# A minibinder against an aminomethyltransferase folate-binding domain-containing protein

The starting design was a helical minibinder of 66 residues, set against strands and loops of an aminomethyltransferase folate-binding domain-containing protein from Alphaproteobacteria. All structures and binding outcomes described here were computed, not measured in a laboratory.

Target sequence: MSDLMLTRQSPLSELELDFGEVAVAELVSRAIVSIATPYGGGKKLSEAVASSLKTEIPAIGKSTTSNVDRALLLGMQQDQMFLLFDYSGNNAVDYLSQEIRDAGYLTDQSDSWVMISILGPKARTTLQQTCSVDLHPSNFHNGAVIRTVMANLSAIIVCEGENTFLVMSPRSSAKSFFKVLETSIRNLSR

Starting design: QRYPFYAEFIRILRRLVREAGNDPADEEAADEFERFVESGSPSSPDEVYERFFEVRRRIRERAERQ

Structure prediction before any mutation:
Amino acid sequence: MSDLMLTRQSPLSELELDFGEVAVAELVSRAIVSIATPYGGGKKLSEAVASSLKTEIPAIGKSTTSNVDRALLLGMQQDQMFLLFDYSGNNAVDYLSQEIRDAGYLTDQSDSWVMISILGPKARTTLQQTCSVDLHPSNFHNGAVIRTVMANLSAIIVCEGENTFLVMSPRSSAKSFFKVLETSIRNLSR
Amino acid sequence: QRYPFYAEFIRILRRLVREAGNDPADEEAADEFERFVESGSPSSPDEVYERFFEVRRRIRERAERQ
Repeated sequence: MSDLMLTRQSPLSELELDFGEVAVAELVSRAIVSIATPYGGGKKLSEAVASSLKTEIPAIGKSTTSNVDRALLLGMQQDQMFLLFDYSGNNAVDYLSQEIRDAGYLTDQSDSWVMISILGPKARTTLQQTCSVDLHPSNFHNGAVIRTVMANLSAIIVCEGENTFLVMSPRSSAKSFFKVLETSIRNLSR
Repeated sequence: QRYPFYAEFIRILRRLVREAGNDPADEEAADEFERFVESGSPSSPDEVYERFFEVRRRIRERAERQ
């Protein structure tokens, strides 16, 4: 089956052909849920995450992974994380509540963000050209999460591997965000 | 279970195969990549990237020989 997005035709797939040492794709069948830690409830939430996702709550600015639904947990701020996971249904909070129950406060964030995967030996350089934050591997390595601005657009950048990054930006400006990435990649060709 | 993250890269490979003339060898290479991703065999995202670029390179090199 083609995984065509019937509600939109993304131009991102057509721009792939011009990306020599970088590949860029929008991720479309994942959910994003914000999980806030209830006051005094850190241990209970940690136990629920360990039991249901077989992983631990990440520290701020770090991520943890799970094989359950290919989950990725992002440590966003004190007592708040984002959980990204494979999901094709229509109520991510209800689905996740069956696993977490009332151990955390859940808010669906799936419609707030565009998620883009960037792969390749020039992926880090592509991102570095768009922001002033130092993305050098010594300061931004596997598991790191940073919130920043990429060419005046809000962004979350996740290092998933040496040449593999996830970037998120507000969905309302997704086309502008993709243009920023395209421009950066084209500048590498010069 | 198909991964949307990886499904997008599979679609890119299928598009490249079509643009290069639908050679059966290229179709098989894309099929192998899809099975690799869907089987859960990758040990890391970097392994997926290496396989993806290898397949893309093979398709492009074949197309250039035409």

From the binder's first helix, Phe9 lay across target residues Ala23, Val24, Ala25, Ser117 and Leu119. From its third helix, Tyr49, Phe52 and Phe53 covered parts of that patch and the adjoining loops. Polar contacts flanked these rings: binder Asp46 hydrogen-bonded to the target's Glu162–Thr164 segment, and binder Arg56 engaged target Glu16 and Gly20. Each round altered the best design so far, called the current lead.

## Round 1: Ile12→Met

Binder Ile12, in the first helix, rested against target Glu16. With methionine in its place, predicted affinity decreased, and the substitution was dropped. Met12 kept that contact and also reached target Ala25. The contacts do not explain the loss, though a more flexible side chain may cost more to hold in place.

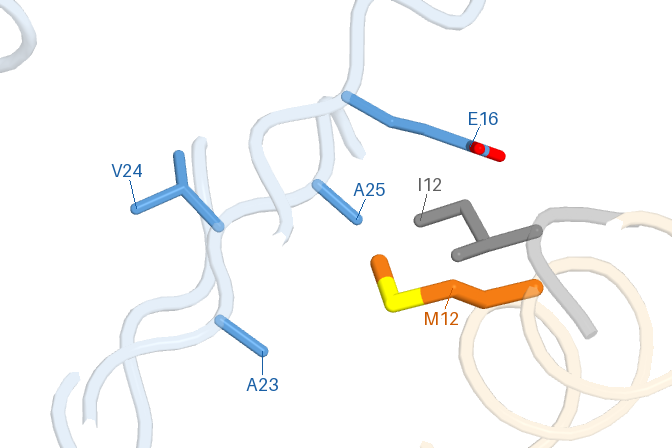
Ile12→Met beside target Glu16 and Ala23–Ala25, with the old side chain gray, the new one orange and target residues blue. The close-ups each come from a single predicted structure, whose polar contacts are dashed; the description keeps to bonds found in a majority of the models.

## Round 2: Phe5→Tyr

Phe5, early in the binder's first helix, grazed target Leu27, Leu119 and Glu160. The tyrosine variant was a poorer predicted binder and was set aside. Its ring sat against target Leu27, Glu160 and Thr164, and it hydrogen-bonded to Glu160. That bond may not have repaid the cost of stripping water from a hydroxyl and a carboxylate.

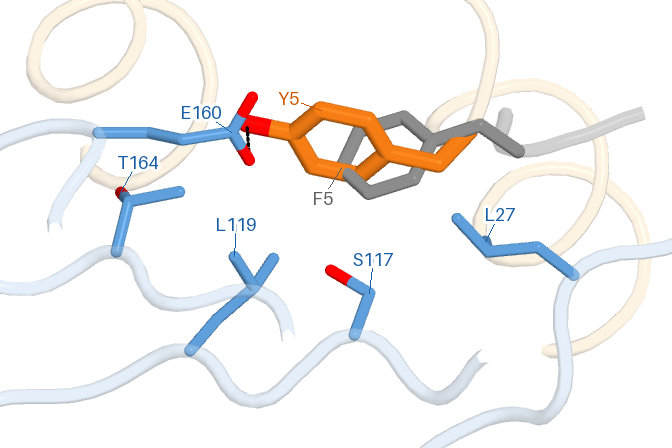
Phe5→Tyr among target Leu27, Ser117, Leu119, Glu160 and Thr164.

## Round 3: Glu19→Lys + Pro45→Val

Binder Glu19, in the first helix, had no lasting target contact, while Pro45, in the third, leaned on target Thr164. Replacing both decreased predicted affinity, and neither substitution was kept. The variant could not be placed reliably on the target, so the loss cannot be traced to a contact or to either substitution alone.

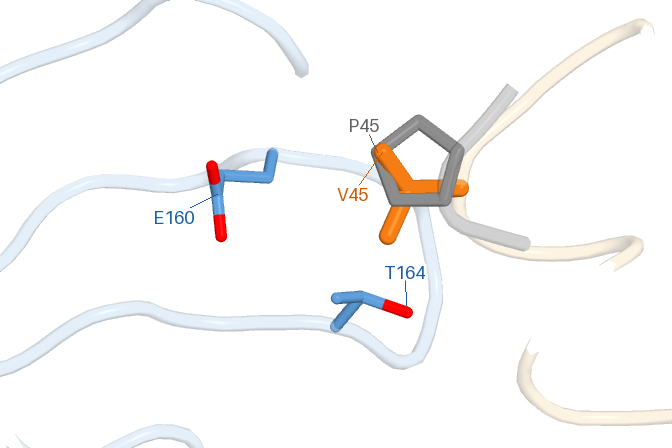
Pro45→Val near target Glu160 and Thr164.

## Round 4: Asp46→Glu

Binder Asp46 nestled against target Gly161 and Glu162, hydrogen-bonding to Thr164 and to the backbone of Glu162 and Asn163. Lengthening it to glutamate gave a poorer predicted binder, so aspartate stayed. The hydrogen bonds disappeared, the new carboxylate lay near the like charge of target Glu162, and binder Pro45 lost contact with target Thr164. One extra methylene probably carried the acid beyond the spot where the loop could hold it.

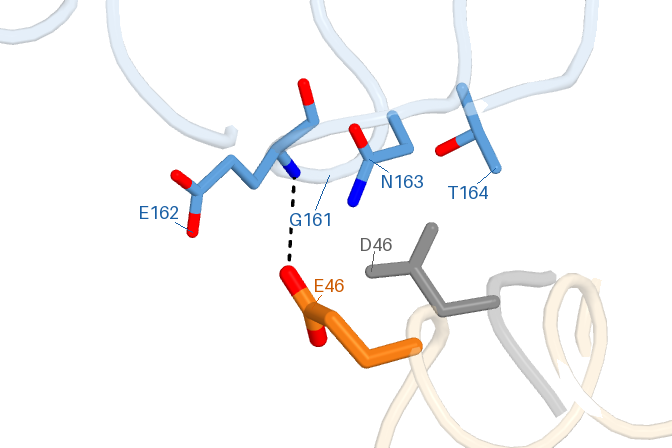
Asp46→Glu at target Gly161, Glu162, Asn163 and Thr164.

## Round 5: Tyr6→Phe

Tyr6, in the binder's first helix, made only glancing contact with target Arg70. Predicted affinity decreased when phenylalanine replaced it, and the current lead stood. No dependable bound arrangement emerged, leaving the cost of removing the hydroxyl unexplained.

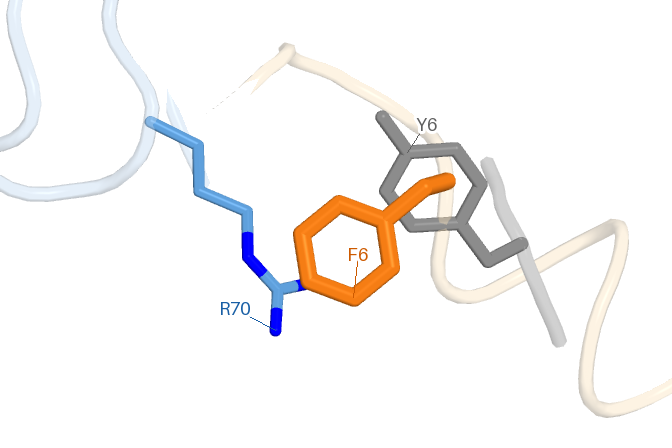
Tyr6→Phe with target Arg70.

## Round 6: Tyr6→Glu

The same binder tyrosine, at the fringe of target Arg70, next became glutamate. Predicted affinity was about unchanged, and the substitution was not adopted. Glu6 found no steady partner. Elsewhere, the backbone of binder Tyr3 hydrogen-bonded to target Arg70 and binder Pro4 met target Arg30, while binder Phe9 and Phe53 lost touch with target Ser117 and Leu119, respectively. These gains and losses may have cancelled.

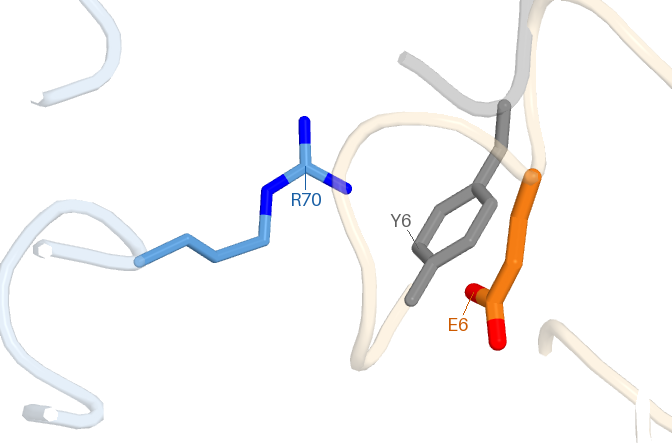
Tyr6→Glu with target Arg70.

## Round 7: Arg56→Tyr

Binder Arg56, in the third helix, formed a salt bridge with target Glu16 and a hydrogen bond to the backbone of Gly20. The tyrosine variant was a far poorer predicted binder and was discarded. Its position on the target was uncertain. Plausibly, a rigid aromatic side chain suited this acidic edge less well than a flexible polar one.

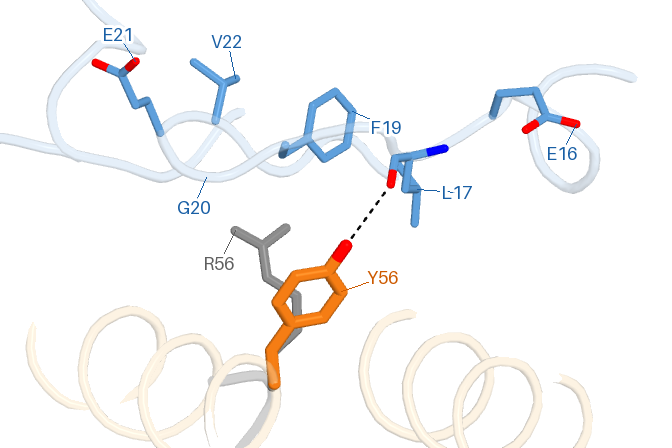
Arg56→Tyr beside target Glu16, Leu17 and Phe19–Val22.

## Round 8: Tyr49→Thr

Binder Tyr49, in the third helix, spread over target Leu119, Gly120, Pro121 and Asn163. With threonine there, predicted affinity increased greatly, and this variant became the current lead.

Thr49 gave up target Gly120 and Pro121, retained Leu119 and Asn163, and hydrogen-bonded to Thr164. Binder Asp46 also gained a hydrogen bond to the backbone of target Thr164. The smaller side chain probably let the helix settle more snugly against this segment while supplying a well-placed hydroxyl.

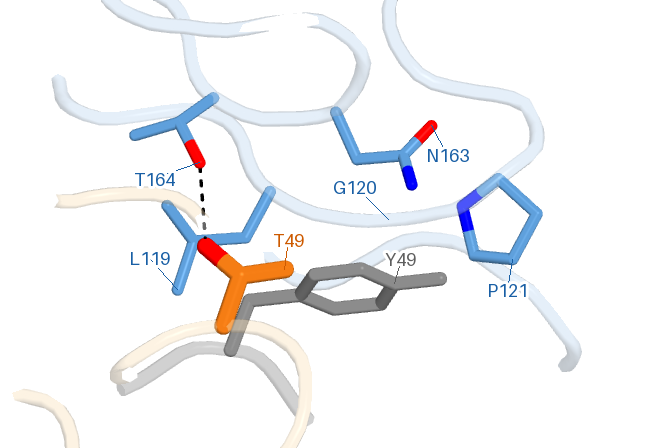
Tyr49→Thr among target Leu119, Gly120, Pro121, Asn163 and Thr164.

## Round 9: Tyr3→Met

In the new lead, Tyr3 of the binder's opening loop lay against target Ser29 and Ser88. Methionine left predicted affinity much the same and was not retained. Met3 only brushed target Arg70, and binder Glu8 parted from target Glu26. The tyrosine's serine contacts apparently contributed little.

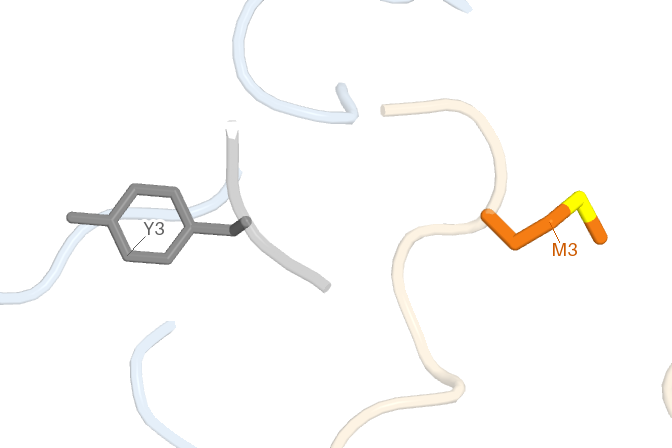
Tyr3→Met, with the old binder laid onto the new pose and no target residue close enough to be drawn.

## Round 10: Ile12→Met

Binder Ile12, still touching target Glu16, was changed to methionine again, now alongside Thr49. The variant was a comparable predicted binder, so the current lead remained. Met12 stayed on Glu16 as the binder shifted: its Phe5 gained contact with target Leu119 and its Arg56 with target Glu16, while its Glu8 left target Glu26. The contrast with round 1 suggests that a substitution's cost depends on the surrounding interface.

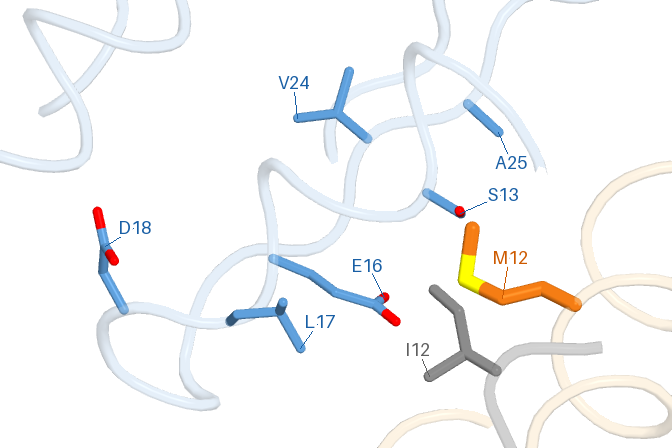
Ile12→Met near target Ser13, Glu16–Asp18, Val24 and Ala25.

## Round 11: Arg11→Tyr + Phe53→Ile

Binder Arg11, in the first helix, skimmed target Glu14, whereas Phe53, in the third, fitted against target Glu21, Val22, Ala23, Leu119 and Gly120. Together the substitutions decreased predicted affinity, and both were dropped.

Tyr11 only grazed target Met5. Ile53 made faint contact with target Gly20, Ala23 and Gly120, and binder Arg56 lost its hydrogen bond to Gly20. Loss of the broad phenyl ring is the likelier cause, although the two substitutions were not tested separately.

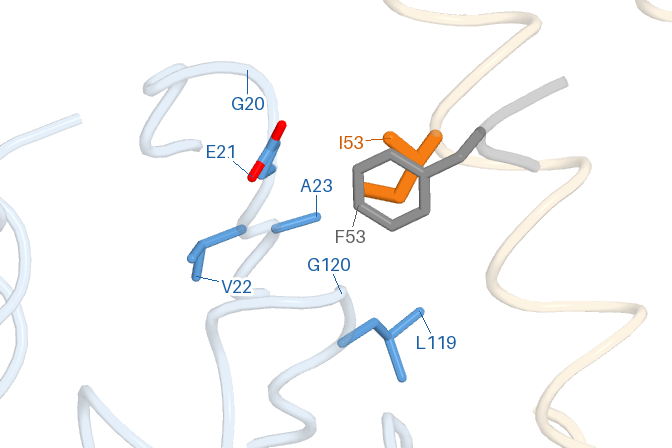
Phe53→Ile facing target Gly20–Ala23, Leu119 and Gly120.

## Round 12: Asp46→Arg

Binder Asp46 now hydrogen-bonded to the target backbone at Glu162, Asn163 and Thr164, and to the Thr164 side chain. Arginine made the design a far poorer predicted binder and was rejected.

Arg46 formed a salt bridge with target Glu162, but the aspartate's hydrogen bonds vanished and binder Thr49 lost target Asn163. New contacts from binder Phe5 and Phe53, to target Leu119 and Pro121 respectively, did not compensate. Taken with round 4, this suggests that the loop favored a short hydrogen-bond acceptor over a longer side chain of either charge.

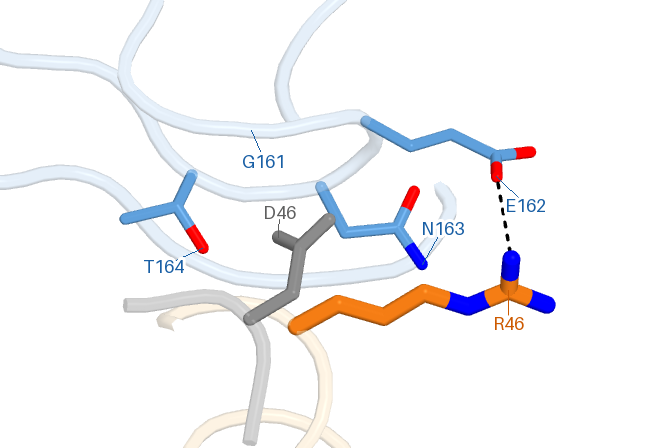
Asp46→Arg at target Gly161, Glu162, Asn163 and Thr164.

## Round 13: Ile12→Met + Glu38→Arg

Binder Ile12 contacted target Glu16, while Glu38, in the binder's second helix, had no persistent target partner. Predicted affinity held roughly level when both were replaced, and the pair was not carried forward. Met12 touched target Glu16 and Asp18, and Arg38 remained unengaged. Methionine's longer reach again brought no evident benefit.

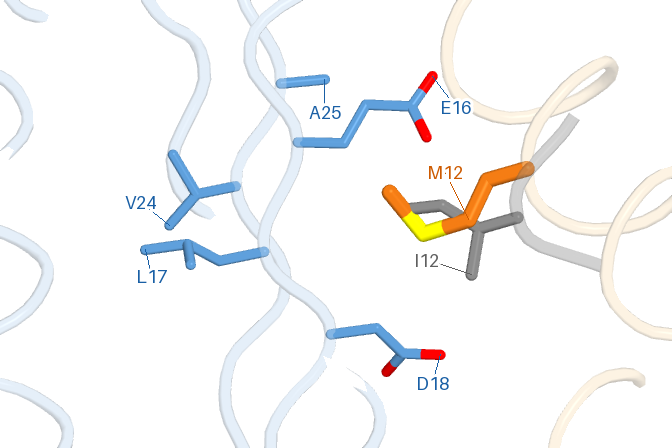
Ile12→Met beside target Glu16–Asp18, Val24 and Ala25.

## Round 14: Arg11→His

Binder Arg11 had only a marginal contact with target Glu14. The histidine variant was about as good a predicted binder as the current lead, which stayed in place. His11 made no steady target contact, and binder Glu8 lost target Glu26. Position 11 seemed to bear little of the interface.

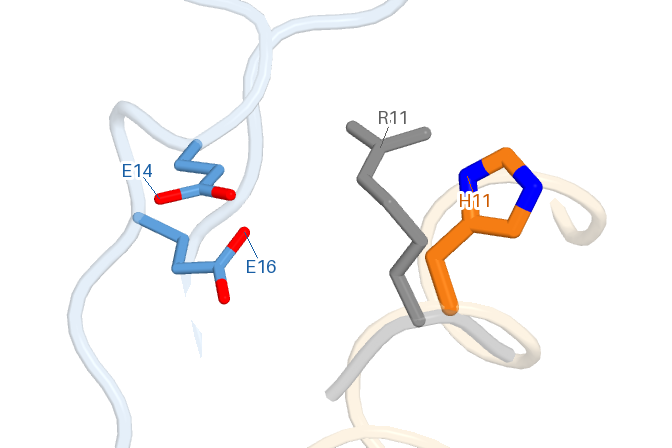
Arg11→His near target Glu14 and Glu16.

## Round 15: Ala7→Asp + Arg56→Gln

Binder Ala7, in the first helix, had no stable target contact, and Arg56, in the third, hydrogen-bonded to the backbone of target Gly20. Predicted affinity increased with the two substitutions, and both entered the current lead.

Asp7 formed a salt bridge with target Arg70. Nearby, the backbone of binder Tyr3 hydrogen-bonded to that arginine, and binder Pro4 settled against target Arg30 and Arg70. Gln56 lay against target Asp18 and Gly20, hydrogen-bonding to Asp18. Aspartate may have secured the binder's amino-terminal end while glutamine preserved a flexible polar contact, but neither can be credited alone.

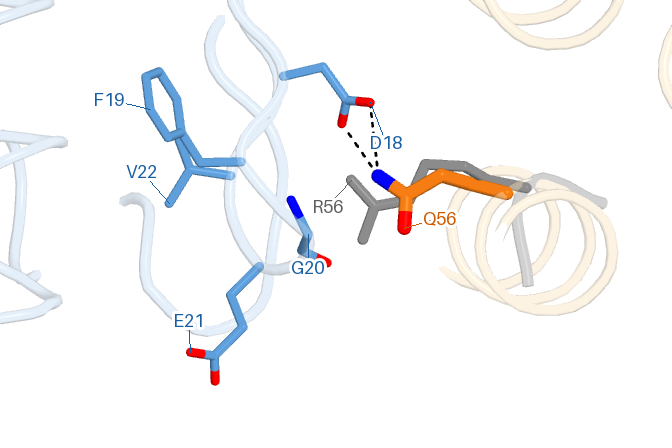
Arg56→Gln alongside target Asp18, Phe19, Gly20, Glu21 and Val22.

## The resulting design

The best design carried Ala7→Asp + Tyr49→Thr + Arg56→Gln. It was a far better predicted binder than the starting design, with a confidently modelled interface.

Final design: QRYPFYDEFIRILRRLVREAGNDPADEEAADEFERFVESGSPSSPDEVTERFFEVQRRIRERAERQ

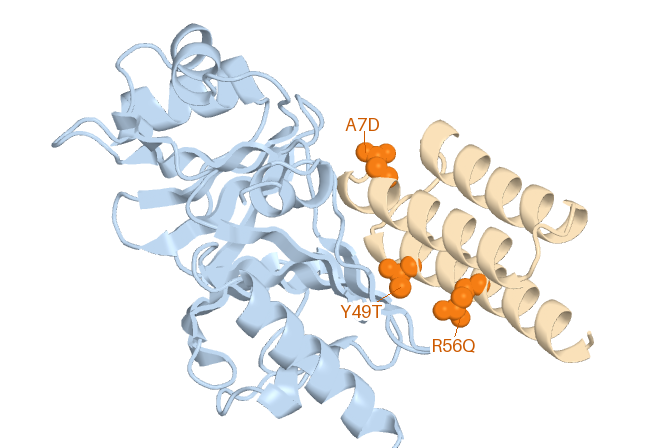
The final complex, with the target pale blue, the binder pale orange and the side chains that differ from the start as orange spheres.

## What the target favored

The predictions favored a hydrophobic centre bordered by closely fitted polar contacts. Binder Phe5, Phe9, Phe52 and Phe53 covered the surface around target Ala23, Leu27 and Leu119. Phenylalanine was preferred to tyrosine at position 5 and probably to isoleucine at 53, while positions 9 and 52 were never varied.

The clearest preference lay at target Glu162–Thr164, where short polar side chains fared best: aspartate at binder position 46 to accept backbone hydrogen bonds, and threonine at 49 to reach Thr164. At the edges, the predictions favored binder Asp7 and Gln56 as a pair, facing target Arg70 and Asp18. Binder Arg15 and Arg60 also formed salt bridges with target Glu16 and Asp18 in the final model.

The predictions argued against longer charged side chains at binder position 46, tyrosine at 49 or 56, and phenylalanine at 6, and methionine at 12 offered no gain. An added hydrogen bond or salt bridge did not by itself raise predicted affinity. The increases came when new contacts joined an intact aromatic centre and the hydrogen bonds of binder Asp46.